Binder Mutations at a Helical Site on a Sigma Factor

A tryptophan on a helix is the most distinctive residue of this site: broad, flat and greasy, yet able to hydrogen-bond through its ring nitrogen. Around it lie lysines, a methionine, a leucine and several small polar residues. The target is a sigma-70 family RNA polymerase sigma factor from Tepidibacter, a type of protein that guides RNA polymerase to promoters. The binder is a nanobody of 112 residues. All structures and binding outcomes here are computed, not measured in a laboratory.

Target sequence: MKRKNNDTYKKTEWMLYNYKMLKVSVENLKSEIQELKMDTVGTGAIRYDREKTSPTYNIVCTTEEEAIANIERISKLEKQIMKTQNKIDKIDRGLSALNEEERTIIESRYIKGLQWWQVAGIVKYSERWCREKRKGAIEKMAIGLFGDTSVLVPHFLGKRLYYCIIKKLPKTIYDN

Starting binder sequence: EVQLVESGGGLVQAGGSLRLSCVASGIIDENHFLAWYRQPPGNERDWVATIGNGVKFYADSVKGRFTVSRDNAKNTLYLQMNSLEPEDTATYYCWDFDESIWGQGTLVTVSS

Predicted complex (target, then binder):
């Protein structure tokens, strides 16, 4: 099963470790799109003004093909931005759903990169206690980010339609 | 279906270097987030490095010593490990975020 808790737990940790760099990558992709837009605008105007050079005609054909390629590349980059921004937004929502103690542990450990003794000092608990709270916080975030618990099931109460969230429980340790 | 196979592990003295490889059997491109993890003996698996979307990112413990790279023509992810320390002793795994798959691991042992 691709939706086992260990799998989504690791994805959640990865997203937290890489949160800052996900943001950087979105800005880099946006900058690349701007560069491609500048190139597309500037390519179509020079054909007749390039006297004396014999490859002017090939440049015109290459320029048209280059403009089409740039439009396709921009579309790919926009999809890549959307996928990456969705990850960032999920992390933000997951962090906001944690209580203050949980959020402090997660942000200090994964985003700030502090060692466990530093995290323990901040929240004034033992390192062991912090590691156990971290585990619970990551599990909460993983359910919200990747779990099947957000399946809306329509129900009627009287004449009104309600949607219920069904939480999916982890498999027992007896199942392989 | 993507499969990942690590290689390049071995025994090296402190201060030495190794290059690990991870060959993917499916399509990997610059949009895939690929990562290296390591599991020291008796410890949990820890994140080491990530490559994707034109960026490389490293755990603080390996910054400046390790370099992640990829060769899309060979479908291969690399981890260049320099200035190795005994604390770098671990089984190293590559990991694909989107497919959520691990390689089998390659053991790196750094002797003092």
């Amino acid at each position: 099963m691709k939706r086992k808790n260990n799998d989504t737990y690791k994805k959640t940790e990865w997203m937290l470790y890489n949160y800052k760099m996900l943001k950087v990558s979105v800005e880099n992709l946006k900058s690349e799109i701007q560069e491609l837009k500048m190139d597309t605008v500037g390519t179509g105007a020079i054909r007749y003004d390039r006297e004396k050079t014999s490859p002017t005609y090939n440049i015109v054909c290459t320029t048209e093909e280059e403009a089409i390629a740039n439009i396709e590349r921009i579309s790919k980059l926009e999809k890549q931005i959307m996928k990456t921004q969705n990850k960032i937004d999920k992390i933000d929502r997951g962090l906001s759903a944690l209580n203050e103690e949980e959020r402090t542990i997660i942000e200090s450990r994964y985003i700030k990169g502090l060692q466990w003794w530093q995290v323990a000092g901040i929240v004034k608990y033992s390192e062991r206690w912090c590691r156990e709270k971290r585990k619970g916080a990551i599990e909460k975030m993983a359910i919200g980010l990747f779990g099947d618990t957000s399946v809306l099931v329509p129900h009627f109460l009287g004449k009104r339609l309600y949607y219920c969230i069904i939480k999916k429980l982890p498999k027992t340790i007896y199942d392989n | 279906e993507v499969q990942l196979v690590e290689s390049g592990g071995g025994l090296v003295q402190a201060g030495g270097s190794l290059r690990l490889s991870c060959v993917a059997s499916g399509i990997i491109d610059e949009n895939h987030f690929l990562a290296w993890y390591r599991q020291p003996p008796g410890n949990e698996r820890d994140w080491v490095a990530t490559i994707g979307n034109g960026v490389k990112f490293y755990a603080d413990s390996v910054k400046g010593r390790f370099t992640v790279s990829r060769d899309n023509a060979k479908n291969t992810l690399y981890l260049q490990m320099n200035s190795l320390e005994p604390e770098d002793t671990a089984t190293y795994y590559c990991w694909d975020f989107d497919e959520s798959i691990w390689g089998q691991g390659t053991l790196v042992t750094v002797s003092s």

Residues are numbered sequentially along each chain, so antibody numbering schemes do not apply. The tryptophan is the target's Trp14. In the starting model, the binder reaches it with Phe33 from CDR1, Thr50 from CDR2, and Trp95 and Phe97 from CDR3. CDR2 also runs along the target's Asn18, Met21 and Ser25, where Asn53 hydrogen-bonds to Gln80 and Thr84. Framework Trp47 covers Tyr17 and Asn18. Each variant below is compared with the parent, the best design so far.

Variant 1. The mutations are N31F, G52Q and F57N. In the parent, Asn31 in CDR1 hydrogen-bonds to the target's Gln80, Gly52 in CDR2 has no steady contact, and Phe57 in CDR2 lies against Asn18 and Met21. The variant is much less likely to bind, by the model, so the parent stays. The binder settles in a different pose: Phe31 covers Lys76, Leu77 and Gln80, Gln52 hydrogen-bonds to Ser25 and touches Leu29, and Asn57 only grazes Asn28. New local contacts evidently do not make up for the shift, but the three mutations cannot be judged separately.

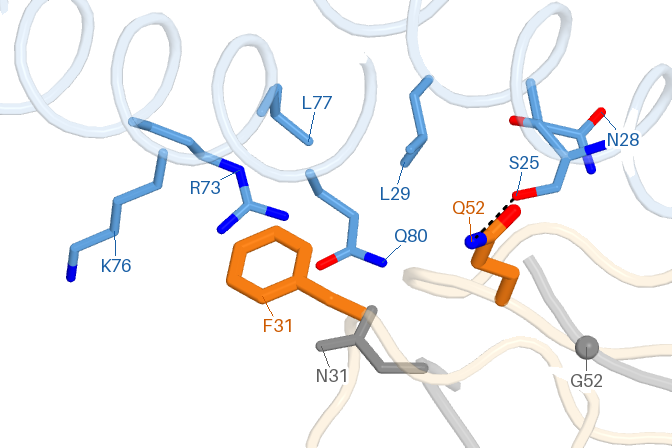
Close-up of N31F and G52Q, with the old side chains in gray, the new ones in orange and the target's Ser25, Asn28, Leu29, Arg73, Lys76, Leu77 and Gln80 in blue. The close-ups each come from a single predicted structure, whose polar contacts are dashed; only those that persist from model to model count as bonds in the text.

Variant 2. F57N returns, now with F33P and N53G. The parent's Phe33 packs against the target's Trp14 and Leu22, while Asn53 touches Ser25 and hydrogen-bonds to Gln80 and Thr84. A large predicted loss follows, and the parent is kept. The model settles on no reliable placement, so there are no new contacts to read. One likely factor is that proline and glycine remove an aromatic ring and a hydrogen-bonding side chain together.

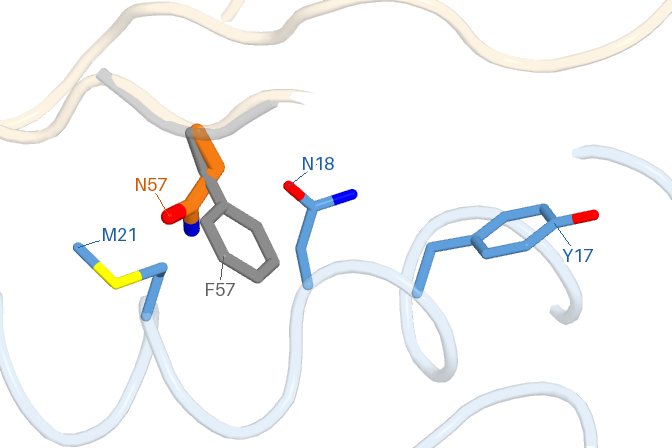
Close-up of F57N, laid onto the earlier design's pose, with the target's Tyr17, Asn18 and Met21.

Variant 3. Here N31G, G52Q and V55I come together. Asn31 contacts Gln80 in the parent, Gly52 makes no steady contact, and Val55 in CDR2 rests on the target's Met21 and Ser25. The model rates this variant much less likely to bind, and the parent is unchanged. Its pose is too uncertain to show what the new residues do. Losing the polar Asn31 side chain may contribute, but nothing here isolates it.

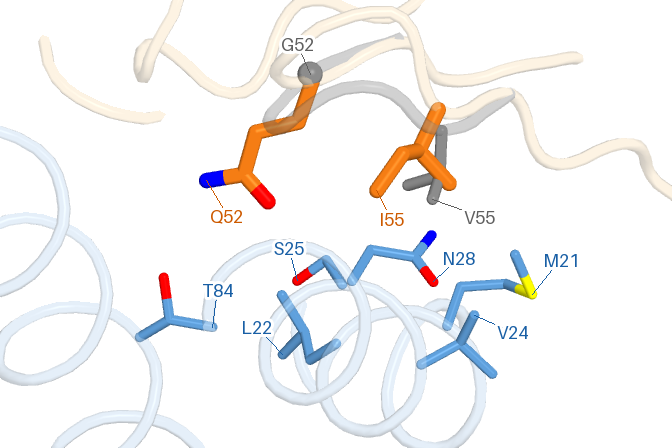
Close-up of V55I and G52Q, laid onto the earlier design's pose, with the target's Met21, Leu22, Val24, Ser25, Asn28 and Thr84.

Variant 4. N53T is a single, modest swap of one polar CDR2 residue for another. The parent's Asn53 hydrogen-bonds to the target's Gln80 and Thr84 and packs on Ser25. The variant is predicted to bind more weakly, a plain loss, and the parent holds. Thr53 makes only slight contact with Ser25 and Gln80, although Ser100 in CDR3 gains a hydrogen bond to Lys11. Asparagine's amide probably serves this polar patch better than threonine's shorter side chain.

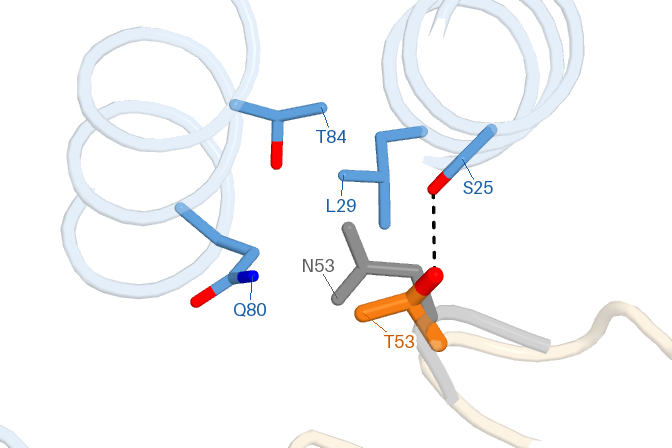
Close-up of N53T, with the target's Ser25, Leu29, Gln80 and Thr84.

Variant 5. Three CDR1 mutations arrive at once: E30Y, N31H and F33Y. Glu30 has no steady partner in the parent, Asn31 contacts Gln80, and Phe33 packs on Trp14 and Leu22. By the model, binding is much less likely, so none of the three is carried forward. No dependable pose emerges. Tyr33 would bring a polar hydroxyl to a largely greasy contact, which may hurt, but its share of the loss is unknown.

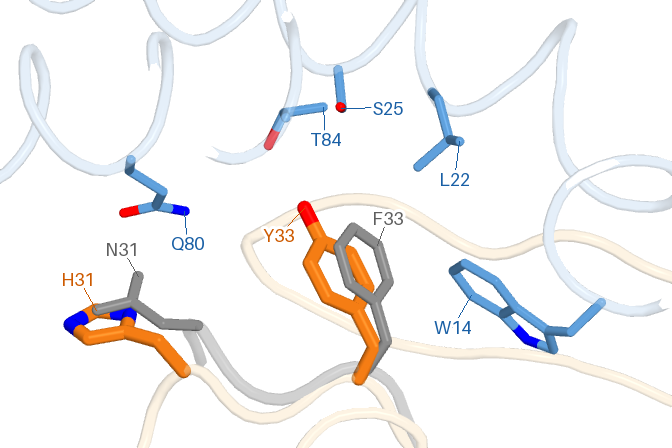
Close-up of F33Y and N31H, laid onto the earlier design's pose, with the target's Trp14, Leu22, Ser25, Gln80 and Thr84.

Variant 6. F57N is now tested alone. Phe57 packs on the target's Asn18 and Met21 in the parent. The result is a plain predicted gain, and the variant becomes the new parent, carrying Asn57 forward. The Asn57 side chain hydrogen-bonds to Tyr17's backbone and to Asn18, and still packs on Met21. Ser100 gains a hydrogen bond to Lys11, while Glu44 loses its salt bridge with Arg134 and Trp95 its contact with Lys10. The likely reason is that a polar side chain can satisfy polar groups that phenylalanine merely covers.

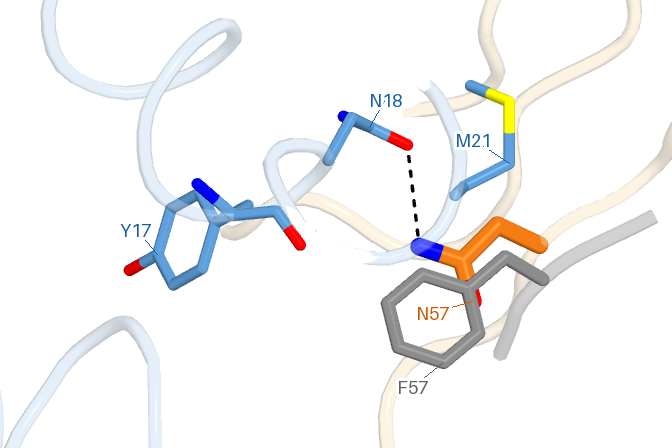
Close-up of F57N, with the target's Tyr17, Asn18 and Met21.

Variant 7. G52L puts a greasy side chain on a CDR2 glycine that has no steady target contact in the parent. It brings a large predicted loss, and Gly52 is retained. Yet Leu52 packs on Met21, Phe33 adds a contact with Lys87, and Phe97 adds one with Phe146. The contacts do not explain the drop.

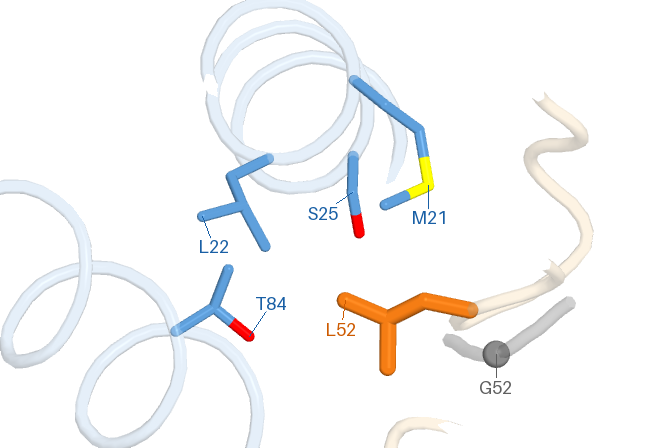
Close-up of G52L, with the target's Met21, Leu22, Ser25 and Thr84.

Variant 8. G52Q places a longer, polar side chain at the same glycine, again as a single mutation. The model considers this variant much less likely to bind, and the parent remains. This time the placement itself is unreliable. With leucine and glutamine both failing alone, a plausible inference is that the loop has little room for a side chain here, whatever its polarity.

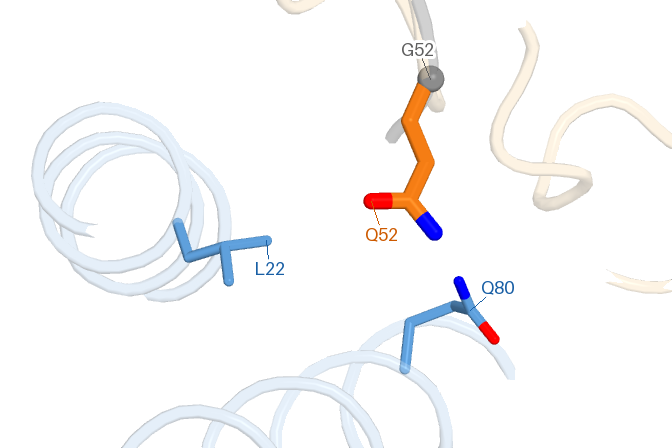
Close-up of G52Q, laid onto the earlier design's pose, with the target's Leu22 and Gln80.

Variant 9. The mutations are A35D, W95Y and S100D. In the parent, Ala35 in CDR1 lightly brushes the target's Trp14, Trp95 packs on Lys11 and Trp14, and Ser100 hydrogen-bonds to Asp7 and Lys11. The combination is predicted to bind far more weakly and is dropped. No trustworthy pose shows where the new side chains go. A charge beside Trp14 at position 35 is one possible problem, though the three effects remain tangled.

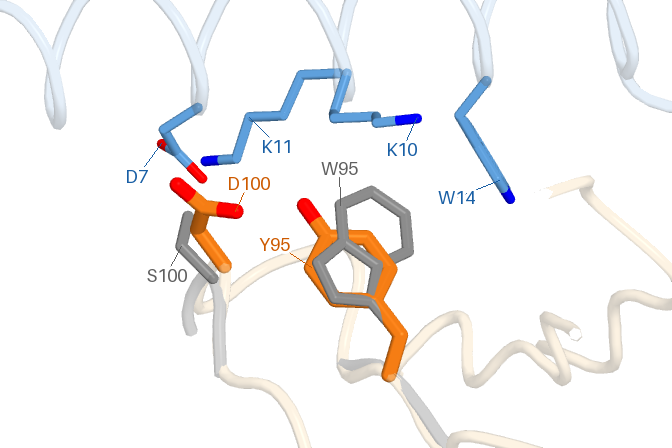
Close-up of W95Y and S100D, laid onto the earlier design's pose, with the target's Asp7, Lys10, Lys11 and Trp14.

Variant 10. A35D appears again, with F97Y and S100R. Phe97 is a broad CDR3 anchor in the parent: it packs on the target's Lys11, Trp14, Met15 and Lys87, and its backbone hydrogen-bonds to Lys11. Ala35 and Ser100 have the contacts described above. Once more there is a large predicted loss, and the parent stands. The model finds no convincing pose, and the combination does not show which mutation matters most.

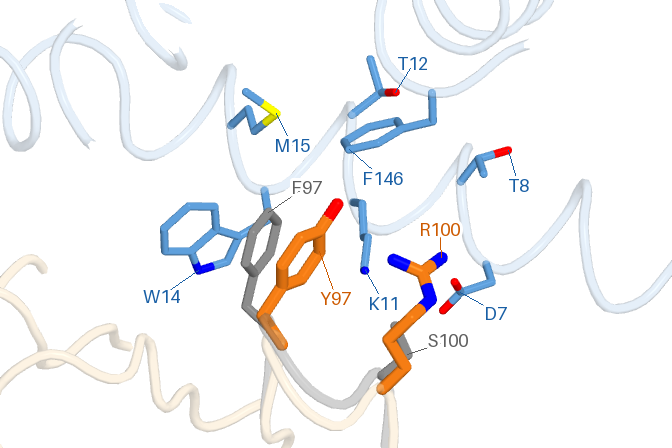
Close-up of F97Y and S100R, laid onto the earlier design's pose, with the target's Asp7, Thr8, Lys11, Thr12, Trp14, Met15 and Phe146.

Variant 11. N31L exchanges a polar CDR1 residue for a greasy one. In the current parent, Asn31 simply packs on the target's Gln80. Predicted binding is essentially unchanged, so the parent keeps its asparagine. Leu31 reaches Lys76, Leu77 and Gln80, and its backbone hydrogen-bonds to Gln80. The added contact area seems to bring no net benefit, perhaps because it is offset by the loss of a polar side chain.

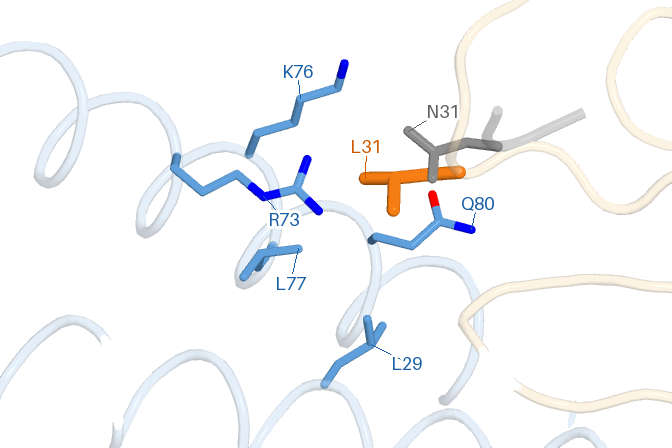
Close-up of N31L, with the target's Leu29, Arg73, Lys76, Leu77 and Gln80.

Variant 12. F33V trims a CDR1 aromatic to a small greasy residue. Phe33 packs on the target's Trp14, Met21 and Leu22 in the parent. The variant is much less likely to bind, by the model, and Phe33 stays. Val33 touches only Trp14, and Asn53 loses its hydrogen bonds to Ser25 and Gln80. Valine is probably too small to fill the space the ring occupies.

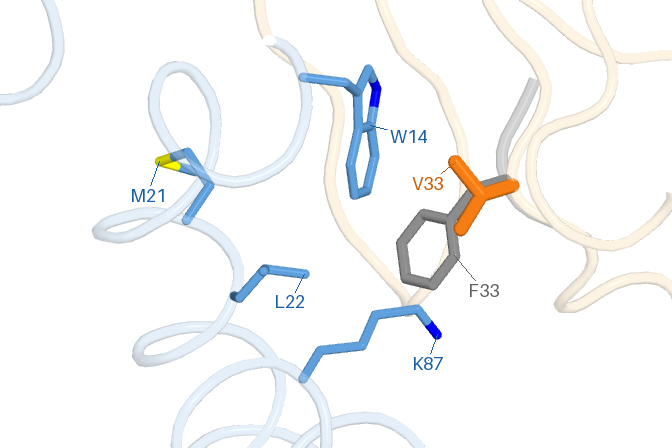
Close-up of F33V, with the target's Trp14, Met21, Leu22 and Lys87.

Variant 13. S100R is tested without companions. The parent's Ser100 hydrogen-bonds to the target's Asp7 and Lys11. A large predicted loss results, and serine is kept. The pose is no longer dependable. Arginine's size and its positive charge near Lys11 may both count against it, even with Asp7 close by.

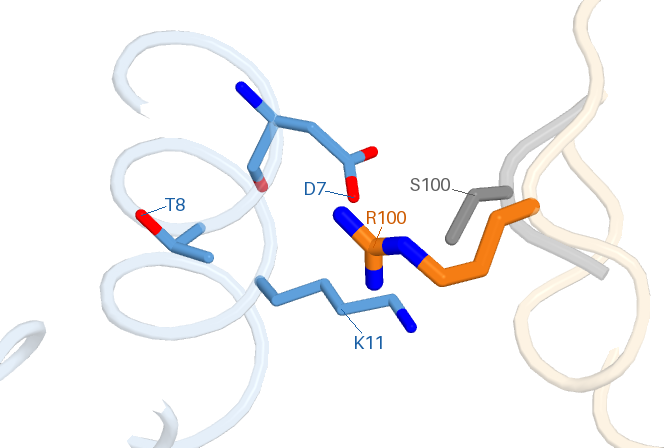
Close-up of S100R, laid onto the earlier design's pose, with the target's Asp7, Thr8 and Lys11.

Variant 14. N31F, V55L and D98E are combined. In the parent, Asn31 packs on the target's Gln80, Val55 on Met21 and Ser25, and Asp98 in CDR3 only lightly meets Lys11. The variant is predicted to bind more tightly, a plain gain, and all three mutations join the new parent. Phe31 packs on Leu77 and Gln80, with a backbone hydrogen bond to Gln80; Leu55 adds Val24 to its contacts; Glu98 forms a salt bridge with Lys87. Greater greasy contact and a new charge pair are likely contributors, but the gain belongs to the set.

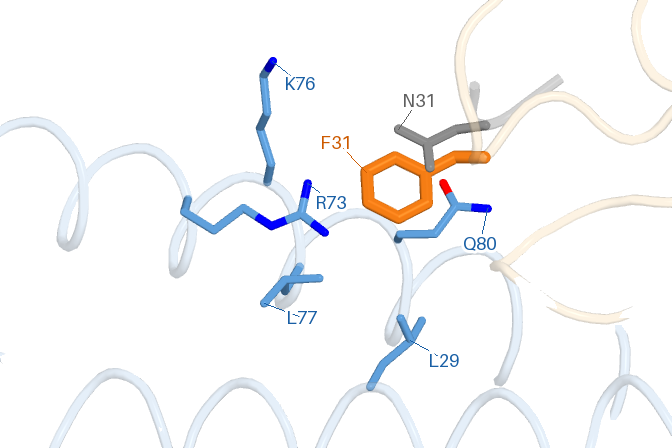
Close-up of N31F, with the target's Leu29, Arg73, Lys76, Leu77 and Gln80.

Variant 15. T50I, I51F and S100A come next. Thr50 in CDR2 hydrogen-bonds to the target's Trp14 and Asn18 and also packs on Met21, Ile51 has no steady contact, and Ser100 hydrogen-bonds to Lys11. The model makes binding much less likely, and the parent is retained. It offers no reliable pose. Isoleucine and alanine cannot replace the side-chain hydrogen bonds of threonine and serine, a probable but unseparated cause.

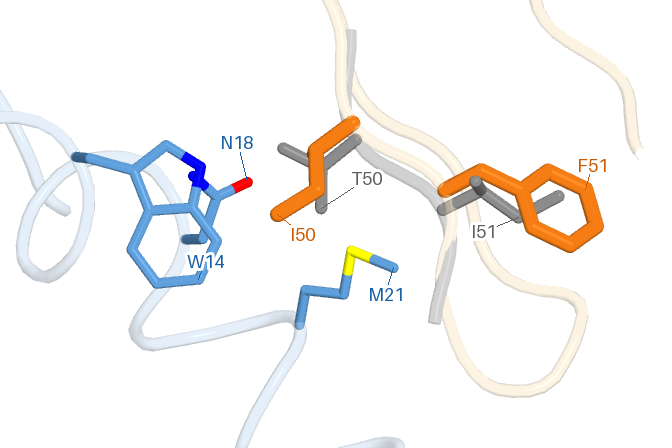
Close-up of T50I and I51F, with the target's Trp14, Asn18 and Met21.

Variant 16. T50R, N53R and L55F all fall in CDR2. Thr50 has the contacts just described, Asn53 hydrogen-bonds to the target's Ser25, Gln80 and Thr84, and Leu55 packs on Met21, Val24 and Ser25. A large predicted loss leaves the parent in place. Again the model commits to no clear pose. Three bulkier side chains, two of them charged, may be more than this closely packed loop can accommodate.

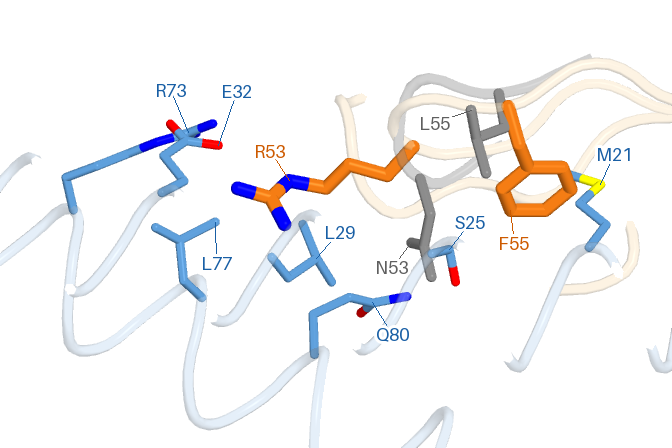
Close-up of N53R and L55F, laid onto the earlier design's pose, with the target's Met21, Ser25, Leu29, Glu32, Arg73, Leu77 and Gln80.

The best design overall is variant 14, which carries N31F, V55L, F57N and D98E. It is predicted to be much more likely to bind than the starting binder.

Final binder sequence: EVQLVESGGGLVQAGGSLRLSCVASGIIDEFHFLAWYRQPPGNERDWVATIGNGLKNYADSVKGRFTVSRDNAKNTLYLQMNSLEPEDTATYYCWDFEESIWGQGTLVTVSS

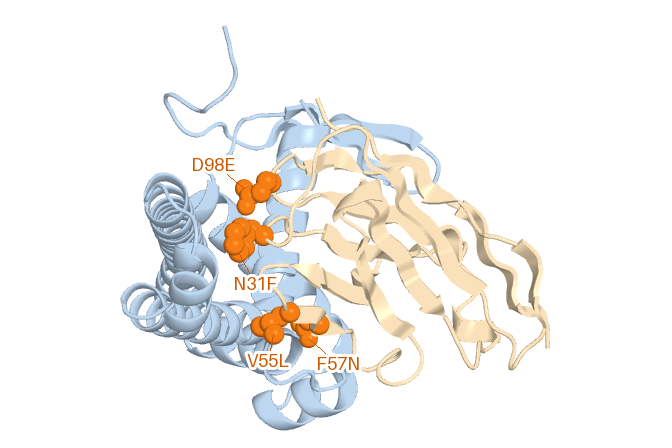
The whole final complex, with the target in pale blue, the binder in pale orange and the side chains that differ from the start as orange spheres.

What this target wants, as far as the predictions go, is a greasy core with polar residues placed precisely around it. Around the target's Trp14, they favor a full aromatic ring at binder position 33; valine alone is much too little. Trp95 and Phe97 also pack there, but their tyrosine versions were tried only in combinations.

Along CDR2, the predictions favor asparagine at 57, which meets the target's Tyr17 and Asn18, and asparagine at 53, which meets Ser25, Gln80 and Thr84. Thr50 appears valuable for its hydrogen bonds to Trp14 and Asn18, though its replacements never stood alone. Glycine is strongly favored at 52, even when a larger residue gains contacts.

At the edges, position 31 tolerates leucine, while phenylalanine there, leucine at 55 and glutamate at 98 are supported only as a set. Glutamate suits the target's Lys87 by charge. At position 100, small, polar serine is favored near Asp7 and Lys11, and arginine is best avoided. More broadly, the predictions advise against trimming the aromatic core, filling the glycine position, or giving up well-placed hydrogen bonds for bulk.